Student: The target is a bacterial phosphoribosyltransferase domain-containing protein: MDKARIERSLKRMAIELWERITPEQELVIVGLNERGFATAKVLFEYLKPFHNESAIDLIQYDVKNLTHNKPLPECSEKFVLIIDDVIFSGKTMFDAVSAIISAGEPERIEVLTLLDRGHRKYPIKSNITGMTVPTKMGEHVEVMLSKEKPEQVVLFKNT

The starting design is an 89-residue minibinder: MKEHLKEKLRKKLRKFLPPPGEDVFENLMEFVDKVLEYEGFTEEEKEEVKEIVREVAEENPYNPVDFFELLLFIKKAIKELKELIDEEN

Backbone model:
Amino acid sequence: MDKARIERSLKRMAIELWERITPEQELVIVGLNERGFATAKVLFEYLKPFHNESAIDLIQYDVKNLTHNKPLPECSEKFVLIIDDVIFSGKTMFDAVSAIISAGEPERIEVLTLLDRGHRKYPIKSNITGMTVPTKMGEHVEVMLSKEKPEQVVLFKNT
Amino acid sequence: MKEHLKEKLRKKLRKFLPPPGEDVFENLMEFVDKVLEYEGFTEEEKEEVKEIVREVAEENPYNPVDFFELLLFIKKAIKELKELIDEEN
């Protein structure tokens, strides 16, 4: 999957998201880790022409190194968008959802991911998915960044 | 805490908890502990609530489909329990 396909997928996802919200709606966009945040930034750029930018709070949340995080913004009664580049077991999304609900009571949480590998261990549904790429045991998929943007999807095999 | 309050919690939770002994359940218990701390439960009350959650999950295991709704439901049940405890103390 090359840069142009990634960009078309993210643009489509932004349009799907725009159909679910109003332009004035207060949004908290949470990009998970470095790659999730890179993905979130691109989606944010596609939303800016259609949404009140001052109604959007875009943050990065590091689920593996909690001490690196700033306090989560107040999410009570807001529309929360959790964005990651790849979803597999769902643990990263579960950890993010748990942290957000522990700190507040959002009106809605939507989960967006560029790639869905399947094989859930956690009951998290991706509400907007760029591409479903079911992988076999021993395969994994990475989103490669360039200048902090998703540019390539690479499949690795254990051999 | 008083037994009738424990029974109210059991009845509220009886349907949608993952089985104990799986990673998803242990992560749920970490969430429960965080909510109990935020709501100002005593250490004794926290242990009683966690024991009830574990007991209910053992008796009526279920694999939830959507964690957002489950976690929000559990948080609200705990907040309601705290209000009832405070009213009776």

Where do they meet?

Tutor: Binder helices 2 and 4 lie against a target helix bearing Phe94, Ser98, Ile101 and Ser102, and reach target loops around Glu105 and Tyr122. Every structure and outcome here is computed, with nothing measured.

Student: Do the changes F31M and F68S leave binding unchanged?

Tutor: No, predicted binding goes down. Binder Phe31 rests on target Ser98, Ile101 and Ser102, and binder Phe68 on target Ile101, Arg108 and Ile109. The candidate has no reliable pose, but losing both rings probably leaves less nonpolar surface buried.

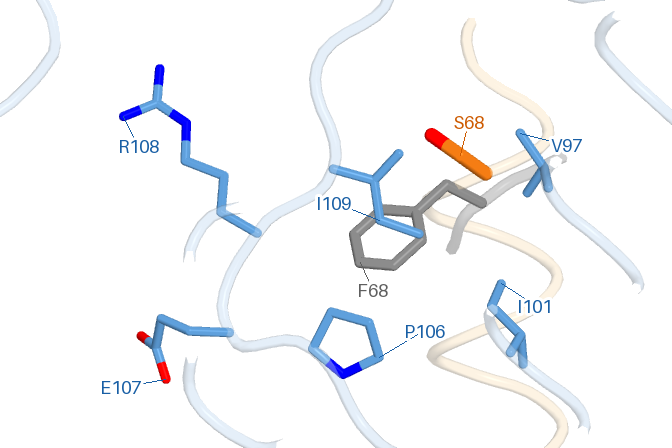
F68S near target Ile101, Arg108 and Ile109, with the old side chain gray, the new one orange and target residues blue. In every panel, a dashed line is a polar contact in that particular model; some don't hold up in repeat predictions, and the text doesn't count them.

Student: How would F68K with L71D alter engagement?

Tutor: It is predicted to weaken greatly. Binder Leu71, on helix 4, covers target Ser98 and Ile101. The new placement is uncertain, but burying aspartate's charge there could be costly.

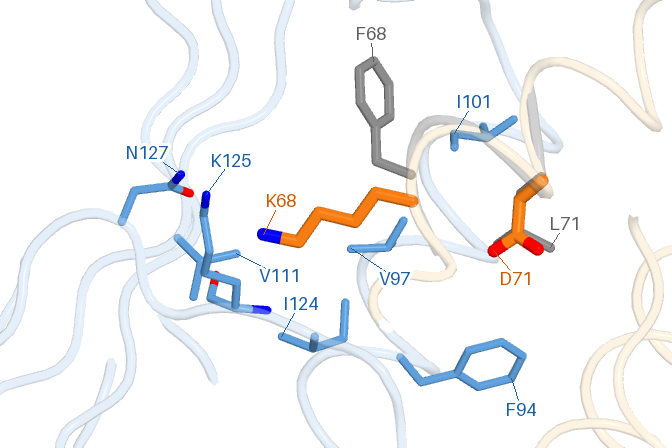
F68K and L71D laid onto the baseline pose, near target Phe94, Val97, Ile101 and Asn127.

Student: What should I expect from D23Y with L71K?

Tutor: Probably much weaker engagement, with no dependable pose. Binder Asp23 only grazes target Tyr122, so I suspect the charge replacing binder Leu71, though the tyrosine may contribute.

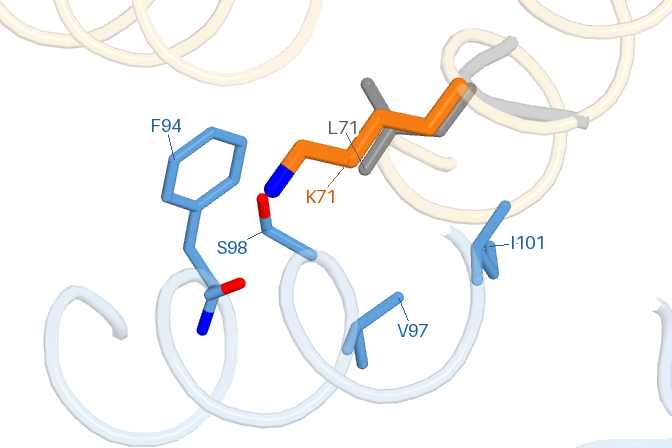
L71K laid onto the baseline pose, near target Phe94, Val97, Ser98 and Ile101.

Student: Do F67M and F68K leave binding as it is?

Tutor: No, predicted binding goes up, and this becomes the baseline. Binder Met67 keeps the phenylalanine's contacts with target Phe94, Pro123 and Ile124, including a backbone hydrogen bond to Pro123, and adds Tyr122. Binder Lys68 leaves target Ile101 and Arg108 to lie along Val97, Ile109, Val111 and Ile124, hydrogen bonding to Asn127 and the Lys125 backbone. Binder Asp66 now bonds to that backbone too.

Lysine plausibly suits this spot because its carbon chain crosses nonpolar surface while its amine reaches polar partners, though neither change is isolated. Its presence here also points to L71D as the earlier problem.

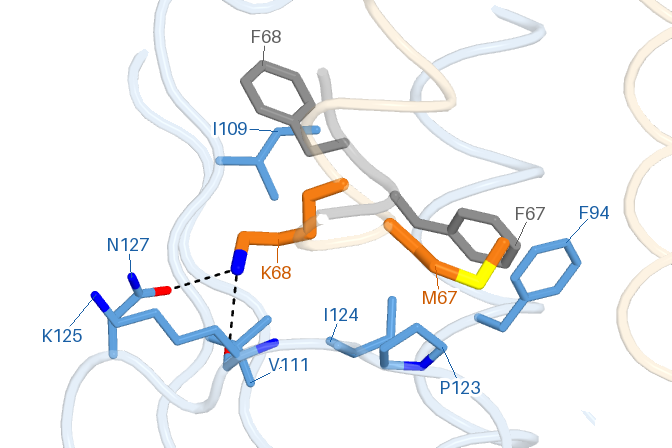
F68K and F67M among target Phe94, Ile109, Pro123, Lys125 and Asn127.

Student: How would N27E with L71P affect engagement?

Tutor: Predicted engagement falls sharply. Binder Asn27 touches target Phe94 and hydrogen bonds to Tyr122, while binder Leu71 now sits on target Phe94, Val97 and Ser98. No clear pose emerges. Proline probably distorts helix 4, and glutamate may fit poorly beside the rings.

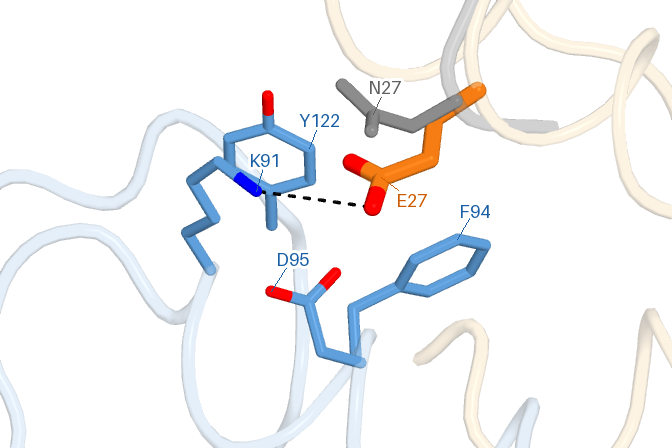
N27E near target Lys91, Phe94, Asp95 and Tyr122.

Student: Predict the consequence of P19Y with M67L.

Tutor: Probably no real change in engagement, so the baseline stays. Binder loop position 19 makes no lasting contact either way. Binder Leu67 reproduces methionine's contacts, suggesting either fits, and binder Pro64 settles against target Pro123.

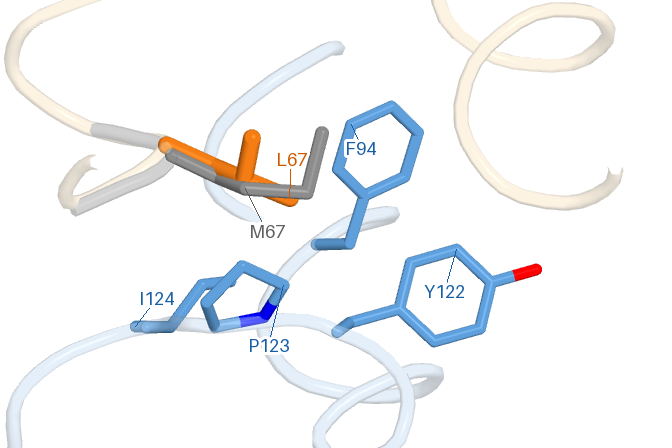
M67L beside target Phe94, Tyr122, Pro123 and Ile124.

Student: Do D23R and V24A leave binding unchanged?

Tutor: No, predicted binding drops steeply, leaving the pose uncertain. In the baseline, binder Asp23 forms a salt bridge with target Lys121, and binder Val24 leans on target Tyr122. Arginine could turn attraction into repulsion, while alanine would cover less of the ring.

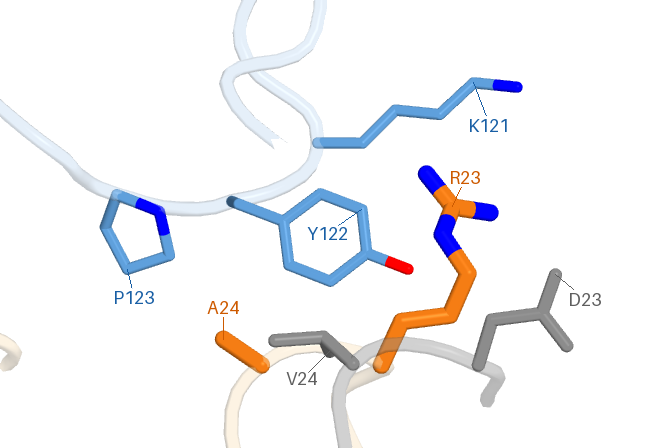
V24A and D23R near target Lys121, Tyr122 and Pro123.

Student: What would F31A with D66S do to engagement?

Tutor: It is expected to weaken greatly. Binder Phe31 covers target Ser98 and Ile101, and the binder's loop residue Asp66 holds the target Lys125 backbone. Shorter side chains may fall short of both, though no trustworthy pose confirms that.

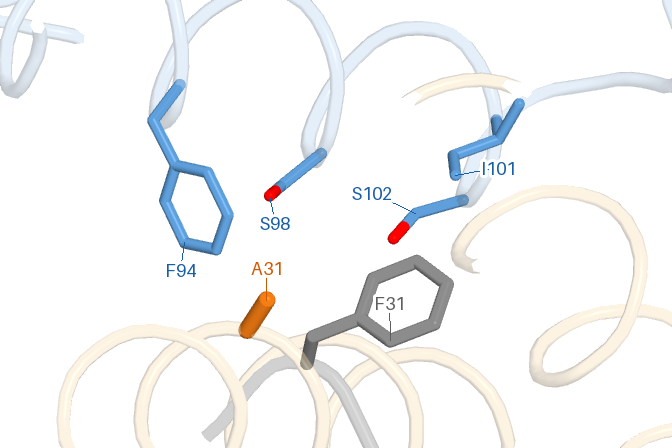
F31A near target Phe94, Ser98, Ile101 and Ser102.

Student: What is your prediction for F31L with K68R?

Tutor: Probably much weaker engagement. Binder Leu31 keeps target Ile101 but trades Ser98 for Ser102. Binder Arg68 retains lysine's hydrogen bonds and adds one to the target Ile109 backbone, yet loses Val111 and Ile124. Binder Asp66 also stops resting against target Lys125. Lost packing may outweigh the added bond.

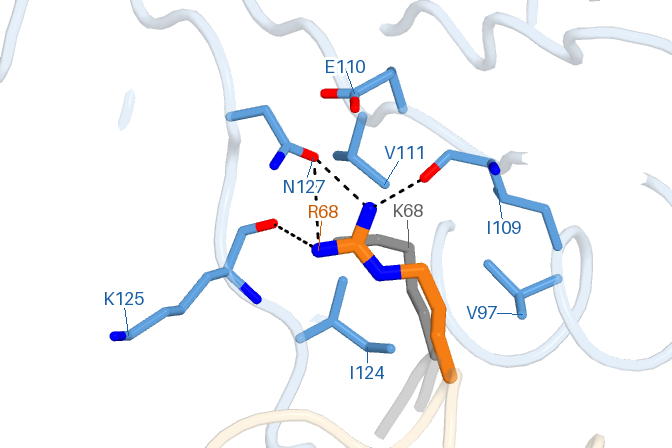
K68R among target Ile109, Val111, Ile124, Lys125 and Asn127.

Student: Is binding the same with M67L and K79N?

Tutor: No, predicted binding goes up, making this the baseline. Binder Leu67 again preserves methionine's contacts. On helix 4, Lys79 gives up a salt bridge with target Glu105, which Asn79 only brushes. The earlier neutral candidate with M67L hints that K79N helps, but the contacts don't explain the gain.

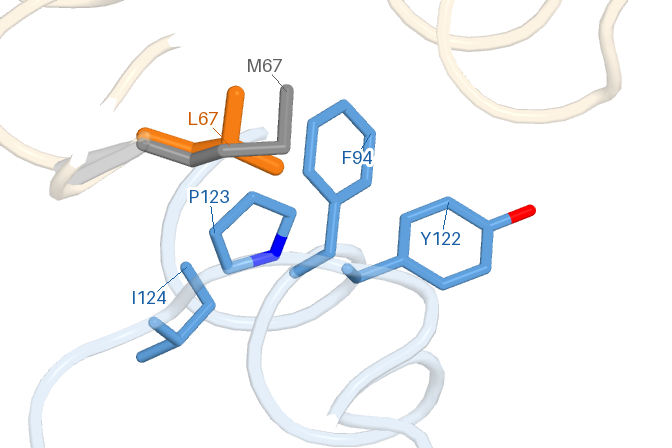
M67L against target Phe94, Tyr122, Pro123 and Ile124.

Student: How would P64S with L72M alter engagement?

Tutor: It weakens in the prediction. Binder position 64 skims target Pro123 either way. Binder Leu72 meets target Ile101 and Pro106, whereas methionine exchanges Pro106 for Ile109. That shift, or a looser binder loop without proline, could be responsible.

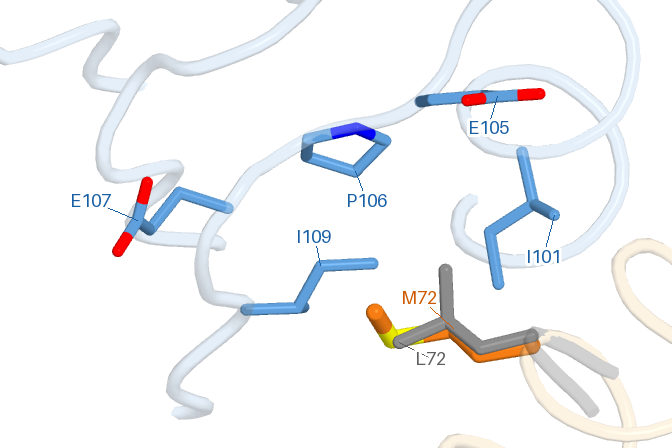
L72M near target Ile101, Pro106 and Ile109.

Student: What follows from F31Q with K75V?

Tutor: Probably much weaker engagement, without a settled pose. Binder Lys75 hydrogen bonds to the backbone of target Ile101, Ser102 and Gly104, where the helix ends. Valine's side chain cannot do that, and glutamine replaces the ring covering target Ile101 with a polar group.

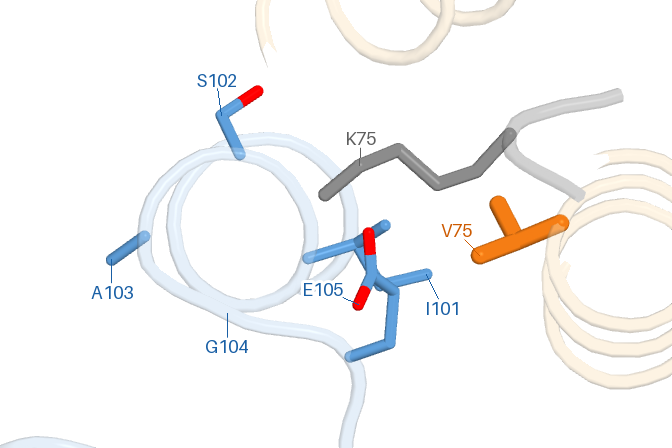
K75V near target Ile101, Ser102 and Gly104.

Student: Do P64T and L67N leave binding unchanged?

Tutor: No, computed binding falls a long way, and the placement is unclear. Binder Pro64 is marginal to the interface, but Leu67 nestles among target Phe94, Tyr122, Pro123 and Ile124. Polar asparagine probably suits that hydrophobic pocket poorly.

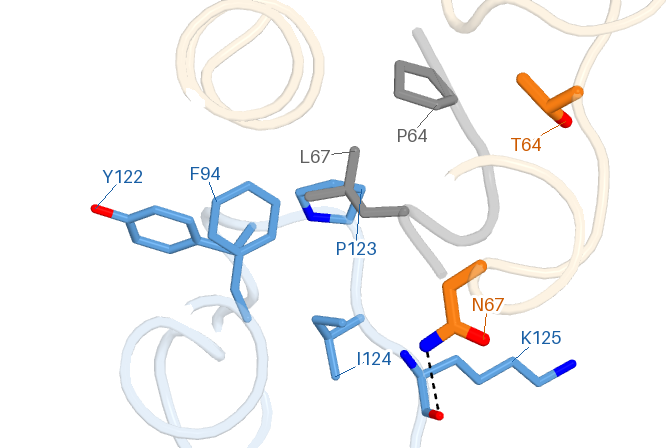
L67N and P64T near target Phe94, Tyr122, Pro123 and Ile124.

Student: How would D66Q with K68V affect engagement?

Tutor: It is predicted to weaken greatly, with no reliable pose. Binder Asp66 and Lys68 both bond to the target Lys125 backbone, and the lysine also reaches target Asn127. Valine lacks that reach and the amine, while glutamine may misplace the loop's hydrogen bond.

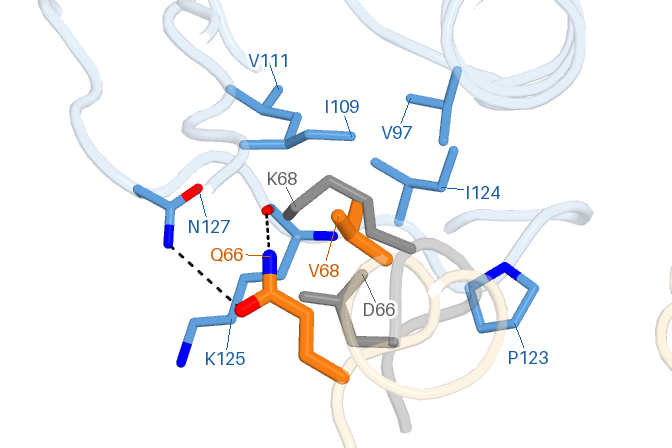
K68V and D66Q near target Val111, Ile124, Lys125 and Asn127.

Student: Predict the consequence of V24Q with F31N.

Tutor: Probably much weaker engagement. Helix 2 uses Val24 against target Tyr122, and Phe31 against target Ser98 and Ile101. The new contacts are uncertain, but amides are presumably harder to bury there.

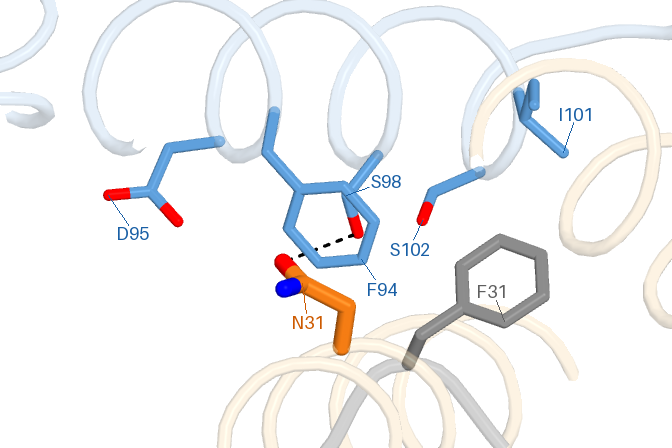
F31N near target Phe94, Ser98, Ile101 and Ser102.

Student: Does binding stay the same with V24L and L28A?

Tutor: No, predicted binding goes far down. Binder position 24 moves from target Tyr122 to Pro123, and position 28 loses its light touch on target Phe94. Binder Asn27 leaves target Phe94 and Tyr122 for the Lys121 backbone, and binder Leu71 loses target Val97. Although binder Glu30 picks up target Phe94, helix 2 seems to sit less well.

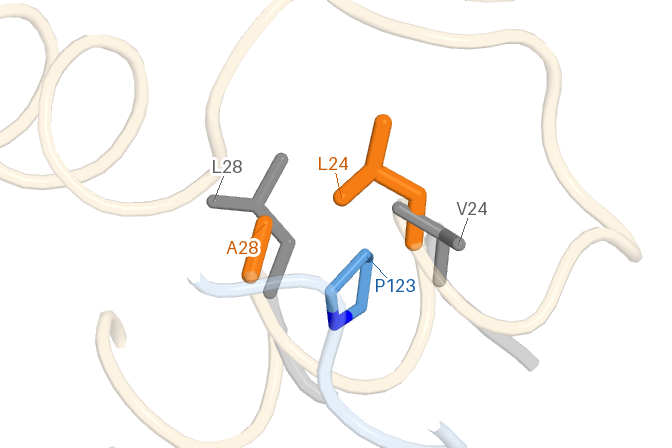
V24L and L28A near target Pro123, with the old binder laid onto the new pose.

Student: How would Y38K with K75R alter engagement?

Tutor: It strengthens in the prediction, giving a new baseline. Binder Tyr38 hardly reaches target Ser102, whereas Lys38 rests on target Ala103. Binder Arg75 keeps the backbone bond to target Ile101, loses those to Ser102 and Gly104, and lies against Glu105. Binder Phe31 and Val35 gain target Ser102, while binder Lys68 loses target Ile124. Fuller packing around the target helix's end may explain it, but neither change can take sole credit.

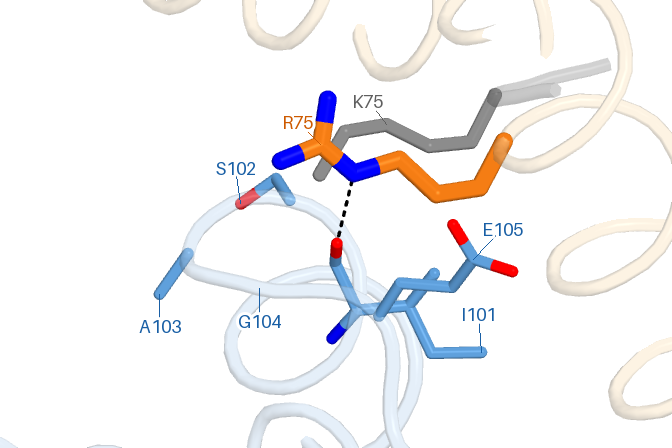
K75R near target Ile101, Ser102, Gly104 and Glu105.

Student: What should I expect from K34I with L71N?

Tutor: Probably much weaker engagement, with no clear pose. Binder Lys34 only grazes target Ser102, while binder Leu71 covers target Phe94, Val97 and Ser98. A polar amide in that central position is the likelier cause.

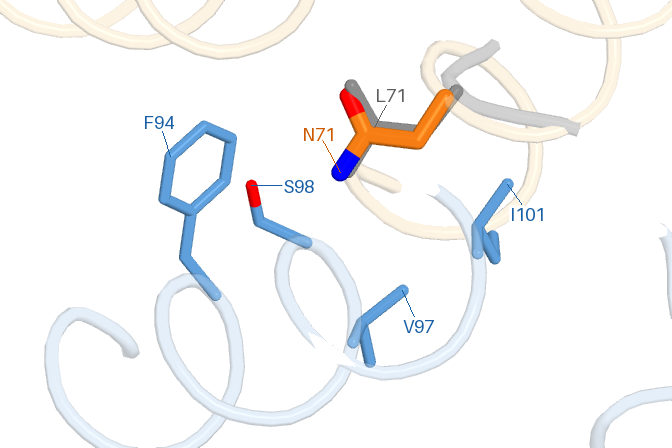
L71N laid onto the baseline pose, near target Phe94, Val97, Ser98 and Ile101.

Student: Which candidate ranks best overall?

Tutor: The one carrying Y38K, F67L, F68K, K75R and K79N relative to the start. Its predicted binding is far better, and its interface is modelled with confidence: MKEHLKEKLRKKLRKFLPPPGEDVFENLMEFVDKVLEKEGFTEEEKEEVKEIVREVAEENPYNPVDLKELLLFIRKAINELKELIDEEN

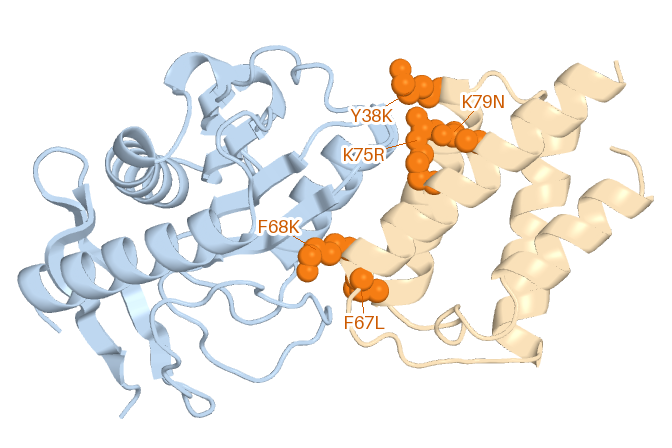
The final complex, with the target pale blue, the binder pale orange and side chains that differ from the start as orange spheres.

Student: What does this target want from a binder?

Tutor: The predictions favor a hydrophobic core: binder Phe31 over target Ser98 and Ile101, binder Leu71 over target Phe94 and Val97, and leucine or methionine at binder position 67 beside target Pro123. Alongside, they favor binder Val24 and Asn27 against target Tyr122, and binder Leu72 against target Ile101 and Pro106.

At the rim, they favor well-placed polar groups: binder Asp23 facing target Lys121, binder Asp66 and Lys68 bonding to the target loop around Lys125, and binder Lys38, Arg75 and Asn79 around target Ala103 and Glu105.

Because the changes come in pairs, single-position lessons are inferences. Still, the predictions argue against replacing binder Phe31, putting polar residues or proline at 71, asparagine at 67 or a positive charge at 23. Even similar side chains, such as arginine for lysine at 68, should not be assumed interchangeable.